# Substitutions at an antibody interface with rubredoxin

The target was rubredoxin from *Methanospirillum*.

Target sequence: MQIWSIRFGSFITPGDRYSDMAAWVCTKCGYVYDERFGDPEHGIVAGTLFEKIPDTWVCPRCKAAKPFFAKKKV

Starting antibody Fv, with heavy (HC) and light (LC) chains each numbered sequentially: VH: EVQLVESGGGLVRPGRSLRLSCTVSGFTFSDYSMSWVRQAPGKGLEWISFIRTKENGGTKEYAASVKGRFTISRDDSKNIAYLQMNSLKTEDTAVYYCTRIEIEIRRGQGYFYFDVWGQGTTVTVSS VL: DIQMTQSPSSLSASVGDRVTITCRTSQDVWYSYAWYQQKPGKAPKLLIFDTSTLHTGVPSRFSGSGSGTVFTLTISSLQPEDFAAYYCQQNHSSRFTFGQGTRLEIK

Co-folded model of the target and the binder:
């Protein structure tokens, strides 16, 4: 479910959090997890940093676990 | 300024072991996945292994031709990637290149390319 | 693994010619292909990634295109420094594969 996110981190404004957000690429299939958009269909709301995603989450496309994801540098 | 320098190649007999090193400079090594690609004399390029960053768990992949015999590793504090080659066969004779893997995102999709190559180190396996 | 077939395996051409090298894949790899150039005794160099994007410093006479399972590298006006081997490459699976290579030779 996608709604207005009032809290991305306890004391950081939404704008400040978005400036620090990254994209993470599944190194098995190329799926992109973009922290700004999350994975709402699998319960990961927009603005969720990749390290905060539960370790049980898998690539929606190929089911690879989180260790297969690489951070894309700015 | 970005450089990859392979070393450790040589002449060895079948069944023996050899360790290759890839020393990197000019970039933050810990941020990049690394790969080994080989080229037998007069032949094309063959990818043989890569290792992900420690942030990505340091997970490793191998081509079927070397799986179980070769081990890729990295030491981020020394800026070195390694390829341990055990049970060498004559068909392992090749120039061994280390390569850096770059990631680009286009159209919402990730793409992986070997953007920097070392000069190669030659391994000859013969009796 | 995804099989990659390059054609032709060798090609003779003159300076100024337009040449085209074709790579065919056994599966749709619409995510990831690249082209590499290798001069004799030298390491390969990345030319093109993401089908048609030139790597930094690659001359504009090089171009790439493709769809589905067929991809091409074109050199619009061949220069003396372009005589080399060319390889296509995919990484759609977790196992990268290269084409067999094309040797481009001076006529």
């Amino acid at each position: 479910m996608q709604i207005w996110s009032i809290r991305f981190g306890s004391f950081i404004t939404p704008g400040d959090r978005y400036s620090d957000m990254a994209a993470w690429v599944c190194t098995k299939c190329g799926y992109v997890y973009d922290e700004r958009f999350g994975d709402p269909e699998h319960g990961i709301v927009a603005g969720t940093l990749f390290e905060k995603i539960p370790d049980t989450w898998v690539c929606p496309r190929c089911k690879a676990a989180k260790p297969f994801f690489a951070k894309k540098k700015v | 300024e970005v450089q990859l320098v392979e070393s450790g190649g040589g002449l060895v007999r079948p069944g023996r072991s050899l360790r290759l090193s890839c020393t990197v400079s000019g970039f933050t090594f810990s941020d990049y996945s690394m790969s080994w690609v080989r080229q037998a004399p007069g032949k094309g390029l063959e990818w043989i292994s890569f290792i992900r960053t420690k942030e990505n768990g340091g997970t490793k992949e191998y081509a079927a031709s070397v799986k179980g015999r070769f081990t890729i590793s990295r030491d981020d504090s020394k800026n070195i990637a390694y390829l341990q080659m055990n049970s060498l066969k004559t068909e392992d004779t090749a120039v061994y290149y280390c390569t850096r893997i770059e990631i680009e995102i286009r159209r919402g999709q990730g793409y992986f390319y070997f953007d920097v190559w070392g000069q190669g180190t030659t391994v000859t396996v013969s009796s | 693994d995804i099989q990659m077939t390059q054609s032709p395996s060798s090609l003779s051409a003159s300076v100024g010619d337009r040449v085209t090298i074709t790579c065919r894949t056994s599966q749709d790899v619409w995510y990831s292909y690249a082209w590499y150039q290798q001069k004799p005794g030298k390491a390969p160099k990345l030319l093109i990634f993401d089908t048609s994007t030139l790597h930094t410093g690659v001359p504009s006479r090089f171009s790439g295109s493709g769809s589905g399972t067929v991809f091409t590298l074109t050199i619009s006006s061949l220069q003396p420094e372009d005589f080399a081997a060319y390889y296509c490459q995919q990484n759609h699976s977790s196992r990268f594969t290269f084409g067999q290579g094309t040797r481009l030779e001076i006529k």

All structures and binding effects described here were computed, and none was measured.

## The heavy-chain loops and neighbouring light-chain positions

The first candidate combined HC Y32R, HC I103R and LC Y31H, and it underperformed the starting design in silico. HC Y32 had rested against target K73 and hydrogen-bonded to it, while HC I103 had touched target V25 and bonded through its backbone to target K72. LC Y31 had no stable partner. The variant could not be placed reliably, so no single substitution could be blamed, and the starting design remained the baseline.

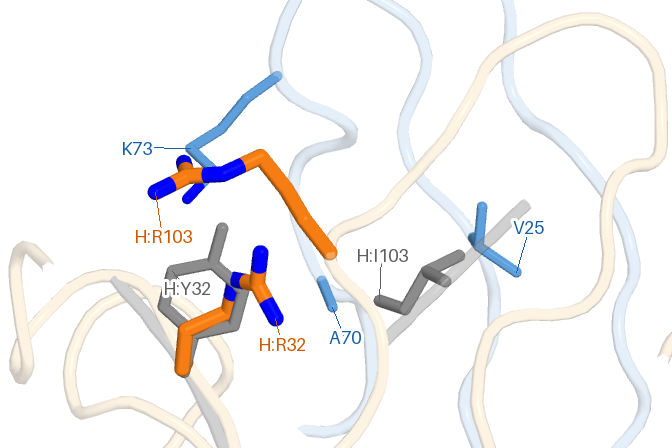
HC I103R and HC Y32R overlaid on the earlier pose, with old side chains in gray, new ones in orange and target V25, A70 and K73 in blue. The close-ups each come from a single predicted structure, whose polar contacts are dashed; a bond that most other predictions lack is treated as absent in the text.

HC I105F was predicted to diminish binding. The isoleucine, in CDR-H3, had nestled against target V25, V32 and K72, whereas the phenylalanine variant had no dependable docking. Both residues are hydrophobic, so the size or rigidity of the ring may have been the difficulty.

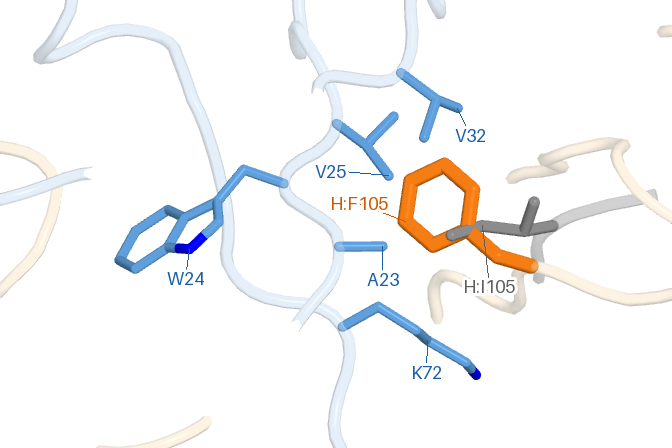
HC I105F overlaid on the earlier pose, near target V25, V32 and K72.

LC N91F outperformed the baseline in silico and was carried forward. The asparagine, in CDR-L3, had made no lasting contact, but the phenylalanine reached target T27, plausibly covering the threonine's methyl group with a nonpolar surface. Elsewhere, HC N56 lost its packing against target F69.

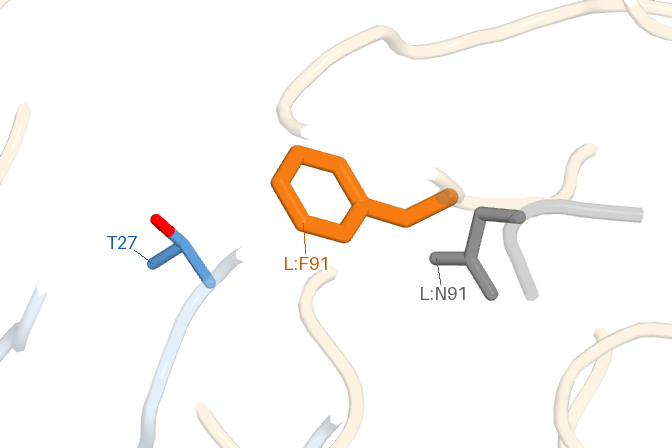
LC N91F beside target T27.

Together, HC N56Y and HC F112D were far inferior by the score. HC N56, in CDR-H2, had touched target W24 and hydrogen-bonded to the backbone of target K66 and F69. HC F112, in CDR-H3, had covered target V25, T27 and A70. No reliable complex emerged. Losing the asparagine's bonds or placing a charge against a largely nonpolar patch could each have been costly.

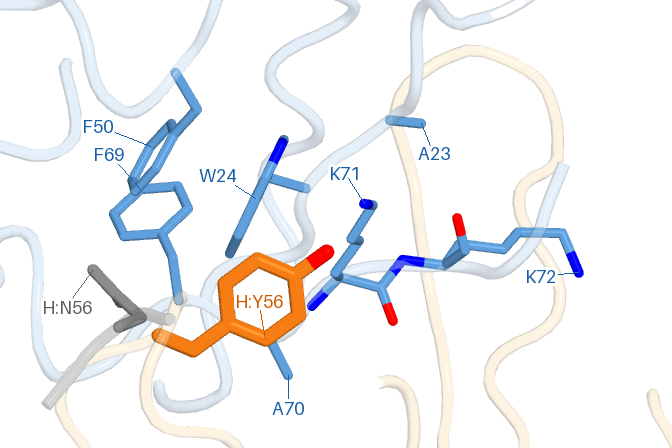
HC N56Y overlaid on the earlier pose, near target W24, F69, A70 and K71.

The pairing of HC G110Y with HC F112L was expected to hurt binding severely. The glycine had formed a main-chain hydrogen bond with target G30, close to the patch covered by HC F112. The variant's placement was uncertain. Tyrosine may have crowded this close backbone approach, or leucine may have filled the patch less well than phenylalanine.

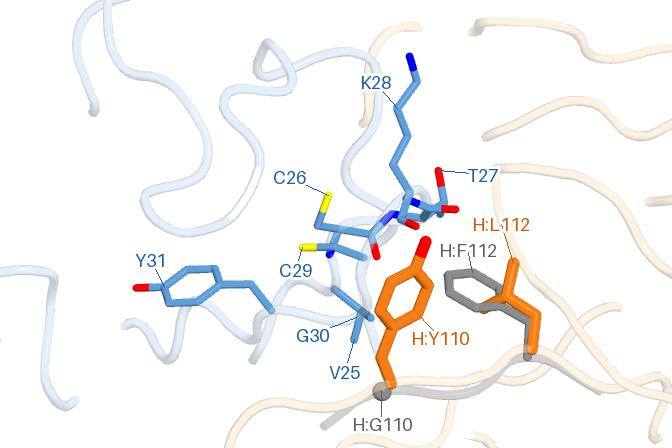
HC G110Y and HC F112L overlaid on the earlier pose, along target V25 to Y31.

## CDR-H3 and the light chain around target T27 and G30

HC Q109T was superior by the score and became the baseline. The glutamine had hydrogen-bonded to target R61, whereas the shorter, branched threonine lay against target G30. New packing also appeared between HC E55 and target K71, and between LC W30 and target G30, suggesting that small adjustments across the interface contributed.

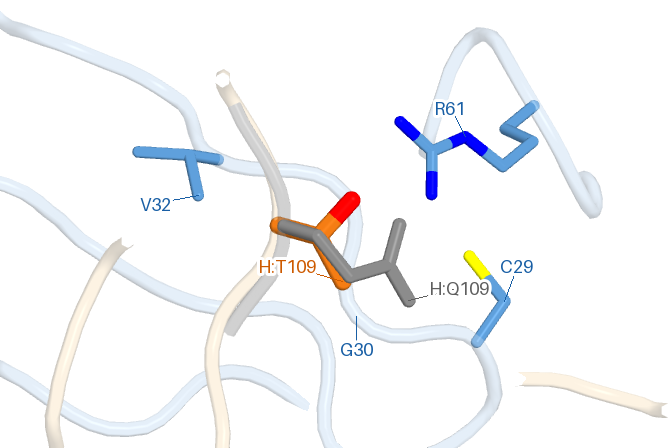
HC Q109T among target C29, G30, V32 and R61.

With LC F91R, predicted binding diminished sharply. The arginine still lay against target T27, as the phenylalanine had, and added a hydrogen bond to its backbone. HC N56 and HC F112 gained contacts too, so the contacts did not explain the result. One possibility was the cost of partly burying a positive charge.

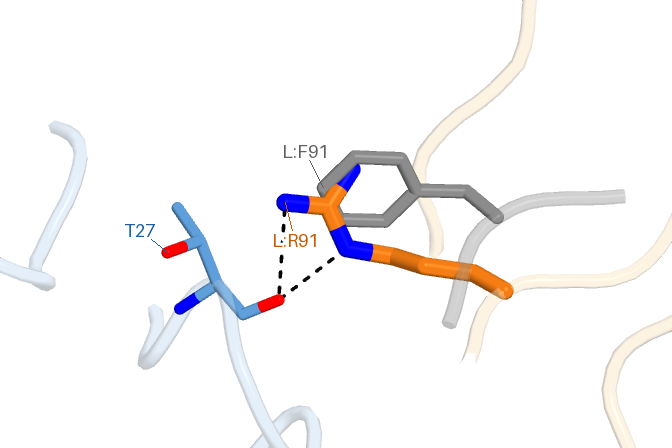
LC F91R beside target T27.

A candidate carrying HC T109A and LC F91Y underperformed by a wide margin in silico. In the baseline, these positions had met target G30 and T27, respectively, but the variant yielded no trustworthy pose. Trimming the threonine and adding a hydroxyl to the aromatic ring were both plausible liabilities, which this candidate could not separate.

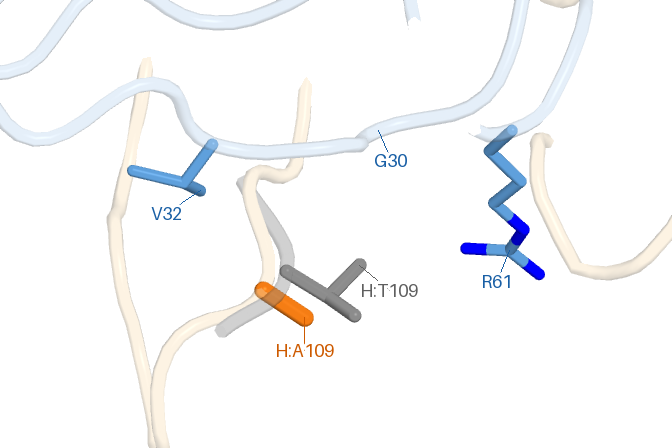
HC T109A near target G30, V32 and R61.

HC I103Y was far inferior by the score. The isoleucine had fitted against target V25, A70 and K72, with a hydrogen bond from its backbone to K72. Tyrosine kept that packing and reached target K73, but bonded to the backbone of target K71 instead. Although some contacts formed elsewhere, HC D31 lost its packing with target K73, as did HC E55 with target W24 and K71. The larger ring may have disturbed the surrounding fit.

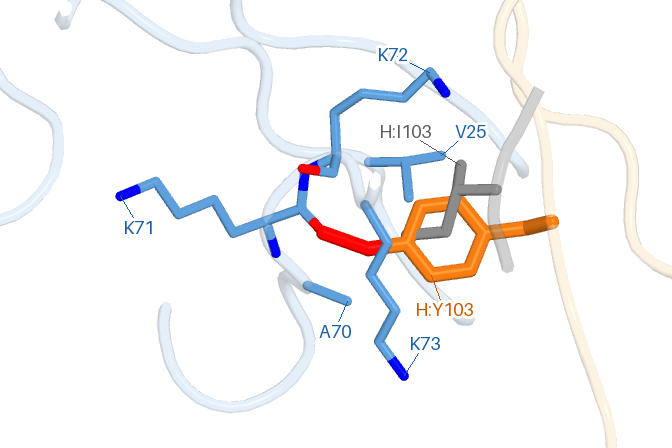
HC I103Y against target V25 and A70 to K73.

On its own, HC T109A was expected to hurt binding greatly. Where threonine had sat against target G30, alanine only grazed target G30 and V32, suggesting that a methyl group was too small for the site. This substitution could thus have accounted for the earlier paired result, leaving the effect of LC F91Y unknown.

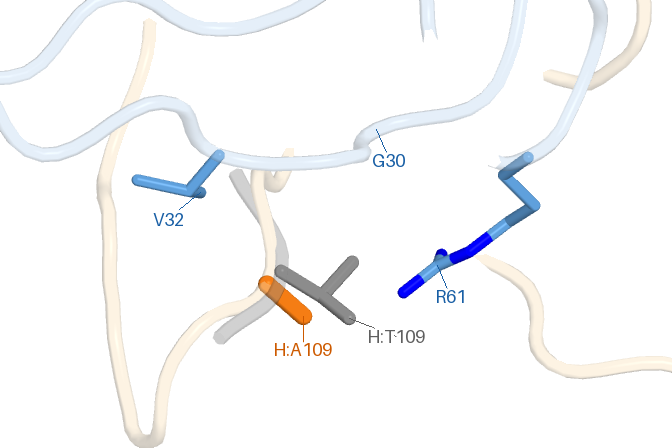
HC T109A with target G30, V32 and R61.

HC G57L and LC W30P, introduced together, were predicted to boost binding, and both were retained. HC position 57, in CDR-H2, had no persistent contact before or after, and the proline in CDR-L1 gave up the tryptophan's packing against target C29 and G30. Meanwhile, HC G108 gained a main-chain hydrogen bond with target V32 and HC T109 bonded to target R61, while HC E55 lost its packing with target W24. The benefit may have come indirectly through loop shape, and neither substitution could be credited alone.

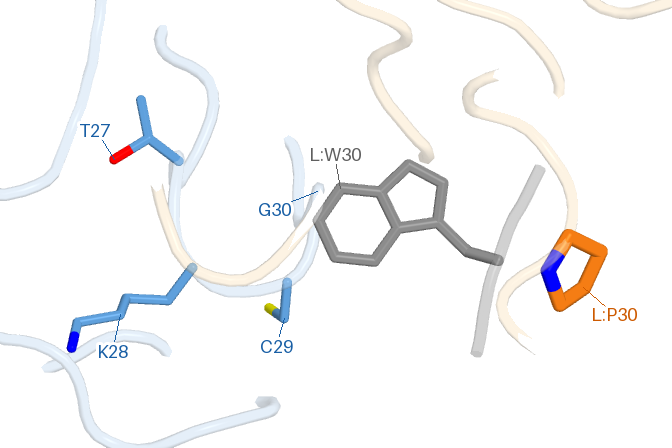
LC W30P beside target T27, K28, C29 and G30.

The reversion HC T109Q underperformed this new baseline in silico. Glutamine preserved the threonine's contacts with target G30 and R61 and added a hydrogen bond to the backbone of target C29. However, the backbone of HC G108 lost its bonds to target V32 and R61, so the longer side chain may have been accommodated at its neighbour's expense.

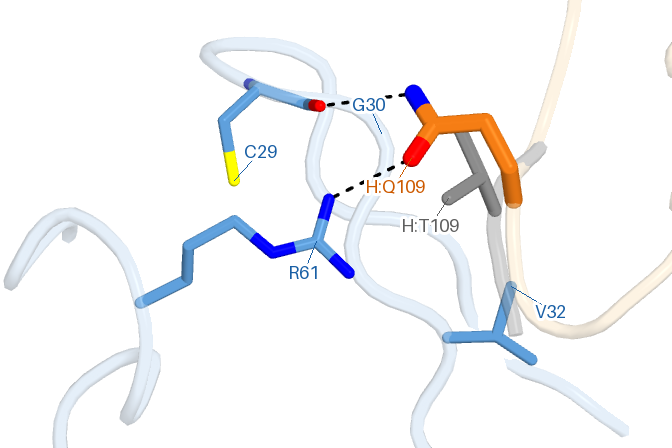
HC T109Q among target C29, G30, V32 and R61.

## CDR-H2, CDR-L3 and the surface from target T27 to K71

The next candidate combined HC R52Y, HC E104S and HC T109Q. It was superior by the score, and all three substitutions entered the baseline. At HC position 52, tyrosine kept the arginine's hydrogen bond to target T27 and its packing with T27 and F68, while extending to target F69 and A70. HC position 104 had no steady partner in either form, and HC Q109 again bonded to the backbone of target C29.

Elsewhere, LC Y31 engaged target C29 and HC E55 moved its packing from target K71 to W24, while HC N56 lost contact with target W24 and HC G108 lost its bond to target V32. Because HC T109Q alone had been unfavorable, the tyrosine's broader coverage was a plausible source of the gain, although it was not isolated.

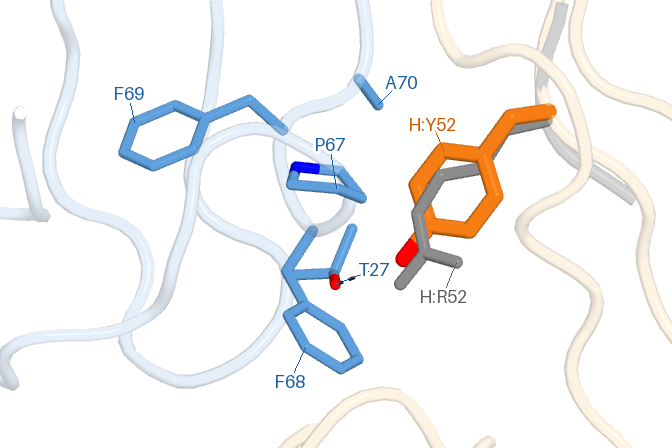
HC R52Y against target T27 and P67 to A70.

HC E55A with LC H92G was expected to hurt binding. Alanine still touched target W24 but could not replace the glutamate's salt bridge to target K71. LC position 92 only brushed target T27 and K28 with either residue. Hydrogen bonds from HC N56 to target P67 and from LC Y31 to target C29 also disappeared. The lost charge pair was a likely contributor, though glycine might also have loosened CDR-L3.

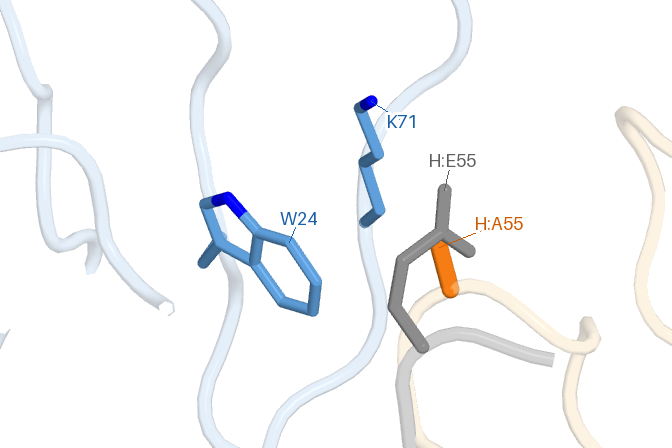
HC E55A beside target W24 and K71.

LC S94G proved inferior by the score. The main-chain hydrogen bond with target T27 survived, but the serine's side-chain bond to that residue was lost. With no other contact changing, the hydroxyl appeared to be useful.

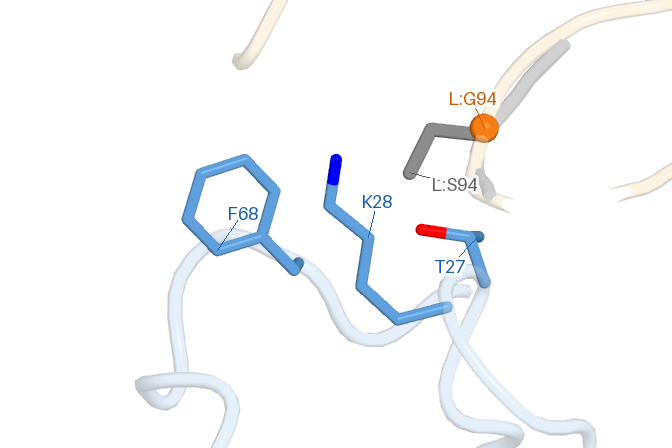
LC S94G near target T27, K28 and F68.

A large drop in predicted binding followed HC N56M. The asparagine's amide had hydrogen-bonded to the backbone of target P67 and F69, whereas methionine offered only packing against target W24, F69 and A70. HC E55 and HC Y52 lost their packing on those same residues. Methionine therefore seemed to sacrifice polar bonds while competing for surface its neighbours already covered.

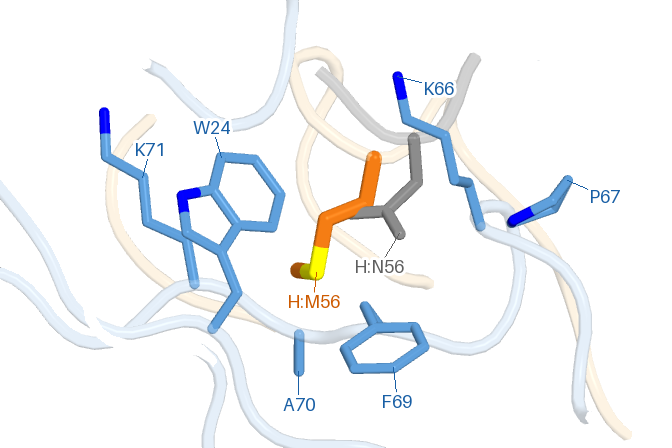
HC N56M among target W24, P67, F69 and A70.

The combination of HC Y52R and LC Y33L underperformed in silico. Arginine hydrogen-bonded to both the side chain and backbone of target T27 and still touched target F68, but no longer covered F69 and A70. HC E55 lost its hold on target W24 and K71, and HC I103 lost target A70, although HC Q109 gained a bond to target G30. LC position 33 had no stable contact with either residue. The result was consistent with a preference for HC Y52, without excluding an indirect light-chain effect.

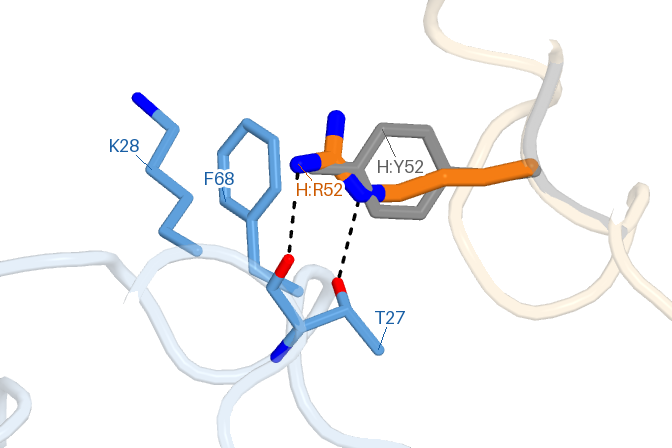
HC Y52R near target T27, K28 and F68, with the earlier binder overlaid on the new pose.

HC N56K, HC T59Y and HC I103Y together were far inferior by the score. The lysine made no lasting contact, forfeiting the asparagine's bonds to the target backbone. HC Y59 met target K28 and F68 in place of P67, and HC Y103 engaged target K71 in place of K72. The binder shifted as a whole, and HC Y52 and HC E55 lost packing despite new contacts elsewhere. Substitutions at HC positions 56 and 103 had each been costly alone, so both may have contributed here.

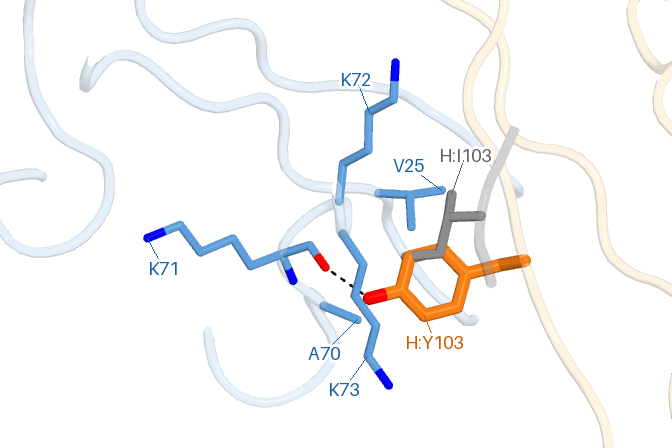
HC I103Y beside target V25, A70, K71, K72 and K73.

## The interface as a whole

The best design carried HC R52Y, HC G57L, HC E104S, LC W30P and LC N91F, with HC position 109 back at its original glutamine. It far outperformed the starting design in silico, and its interface was predicted with confidence.

Final sequence: VH: EVQLVESGGGLVRPGRSLRLSCTVSGFTFSDYSMSWVRQAPGKGLEWISFIYTKENLGTKEYAASVKGRFTISRDDSKNIAYLQMNSLKTEDTAVYYCTRIEISIRRGQGYFYFDVWGQGTTVTVSS VL: DIQMTQSPSSLSASVGDRVTITCRTSQDVPYSYAWYQQKPGKAPKLLIFDTSTLHTGVPSRFSGSGSGTVFTLTISSLQPEDFAAYYCQQFHSSRFTFGQGTRLEIK

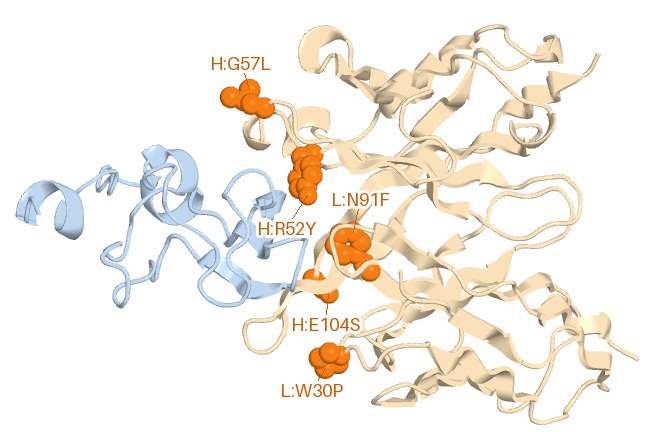
The whole final complex, with the target in pale blue, the binder in pale orange and side chains that differ from the start as orange spheres.

The predictions favored a hydrophobic CDR-H3 surface, with isoleucines at HC 103 and 105 and phenylalanine at HC 112 together covering target V25, V32, A70 and K72. Around target T27, they favored phenylalanine at LC 91, a serine hydroxyl at LC 94 and probably tyrosine at HC 52. Exposed target backbone was met by hydrogen bonds, notably from the amide of HC N56 and the main chain of HC G110. Acidic HC E55, E102 and D31 paired with target K71, K72 and K73, respectively, although none of these salt bridges was tested alone. HC 109 appeared to need a side chain large enough to reach target G30: threonine was preferred in direct comparisons, while glutamine served in the best combination.

The predictions argued against aromatic rings at HC 103 and 105, arginine at LC 91, alanine at HC 109, glycine at LC 94 and loss of the amide at HC 56. Replacements of HC G110 and F112 also fared poorly, though only tested in combinations. Overall, they favored side chains that fitted the target while leaving neighbouring interactions largely intact, since added contacts did not by themselves ensure stronger predicted binding.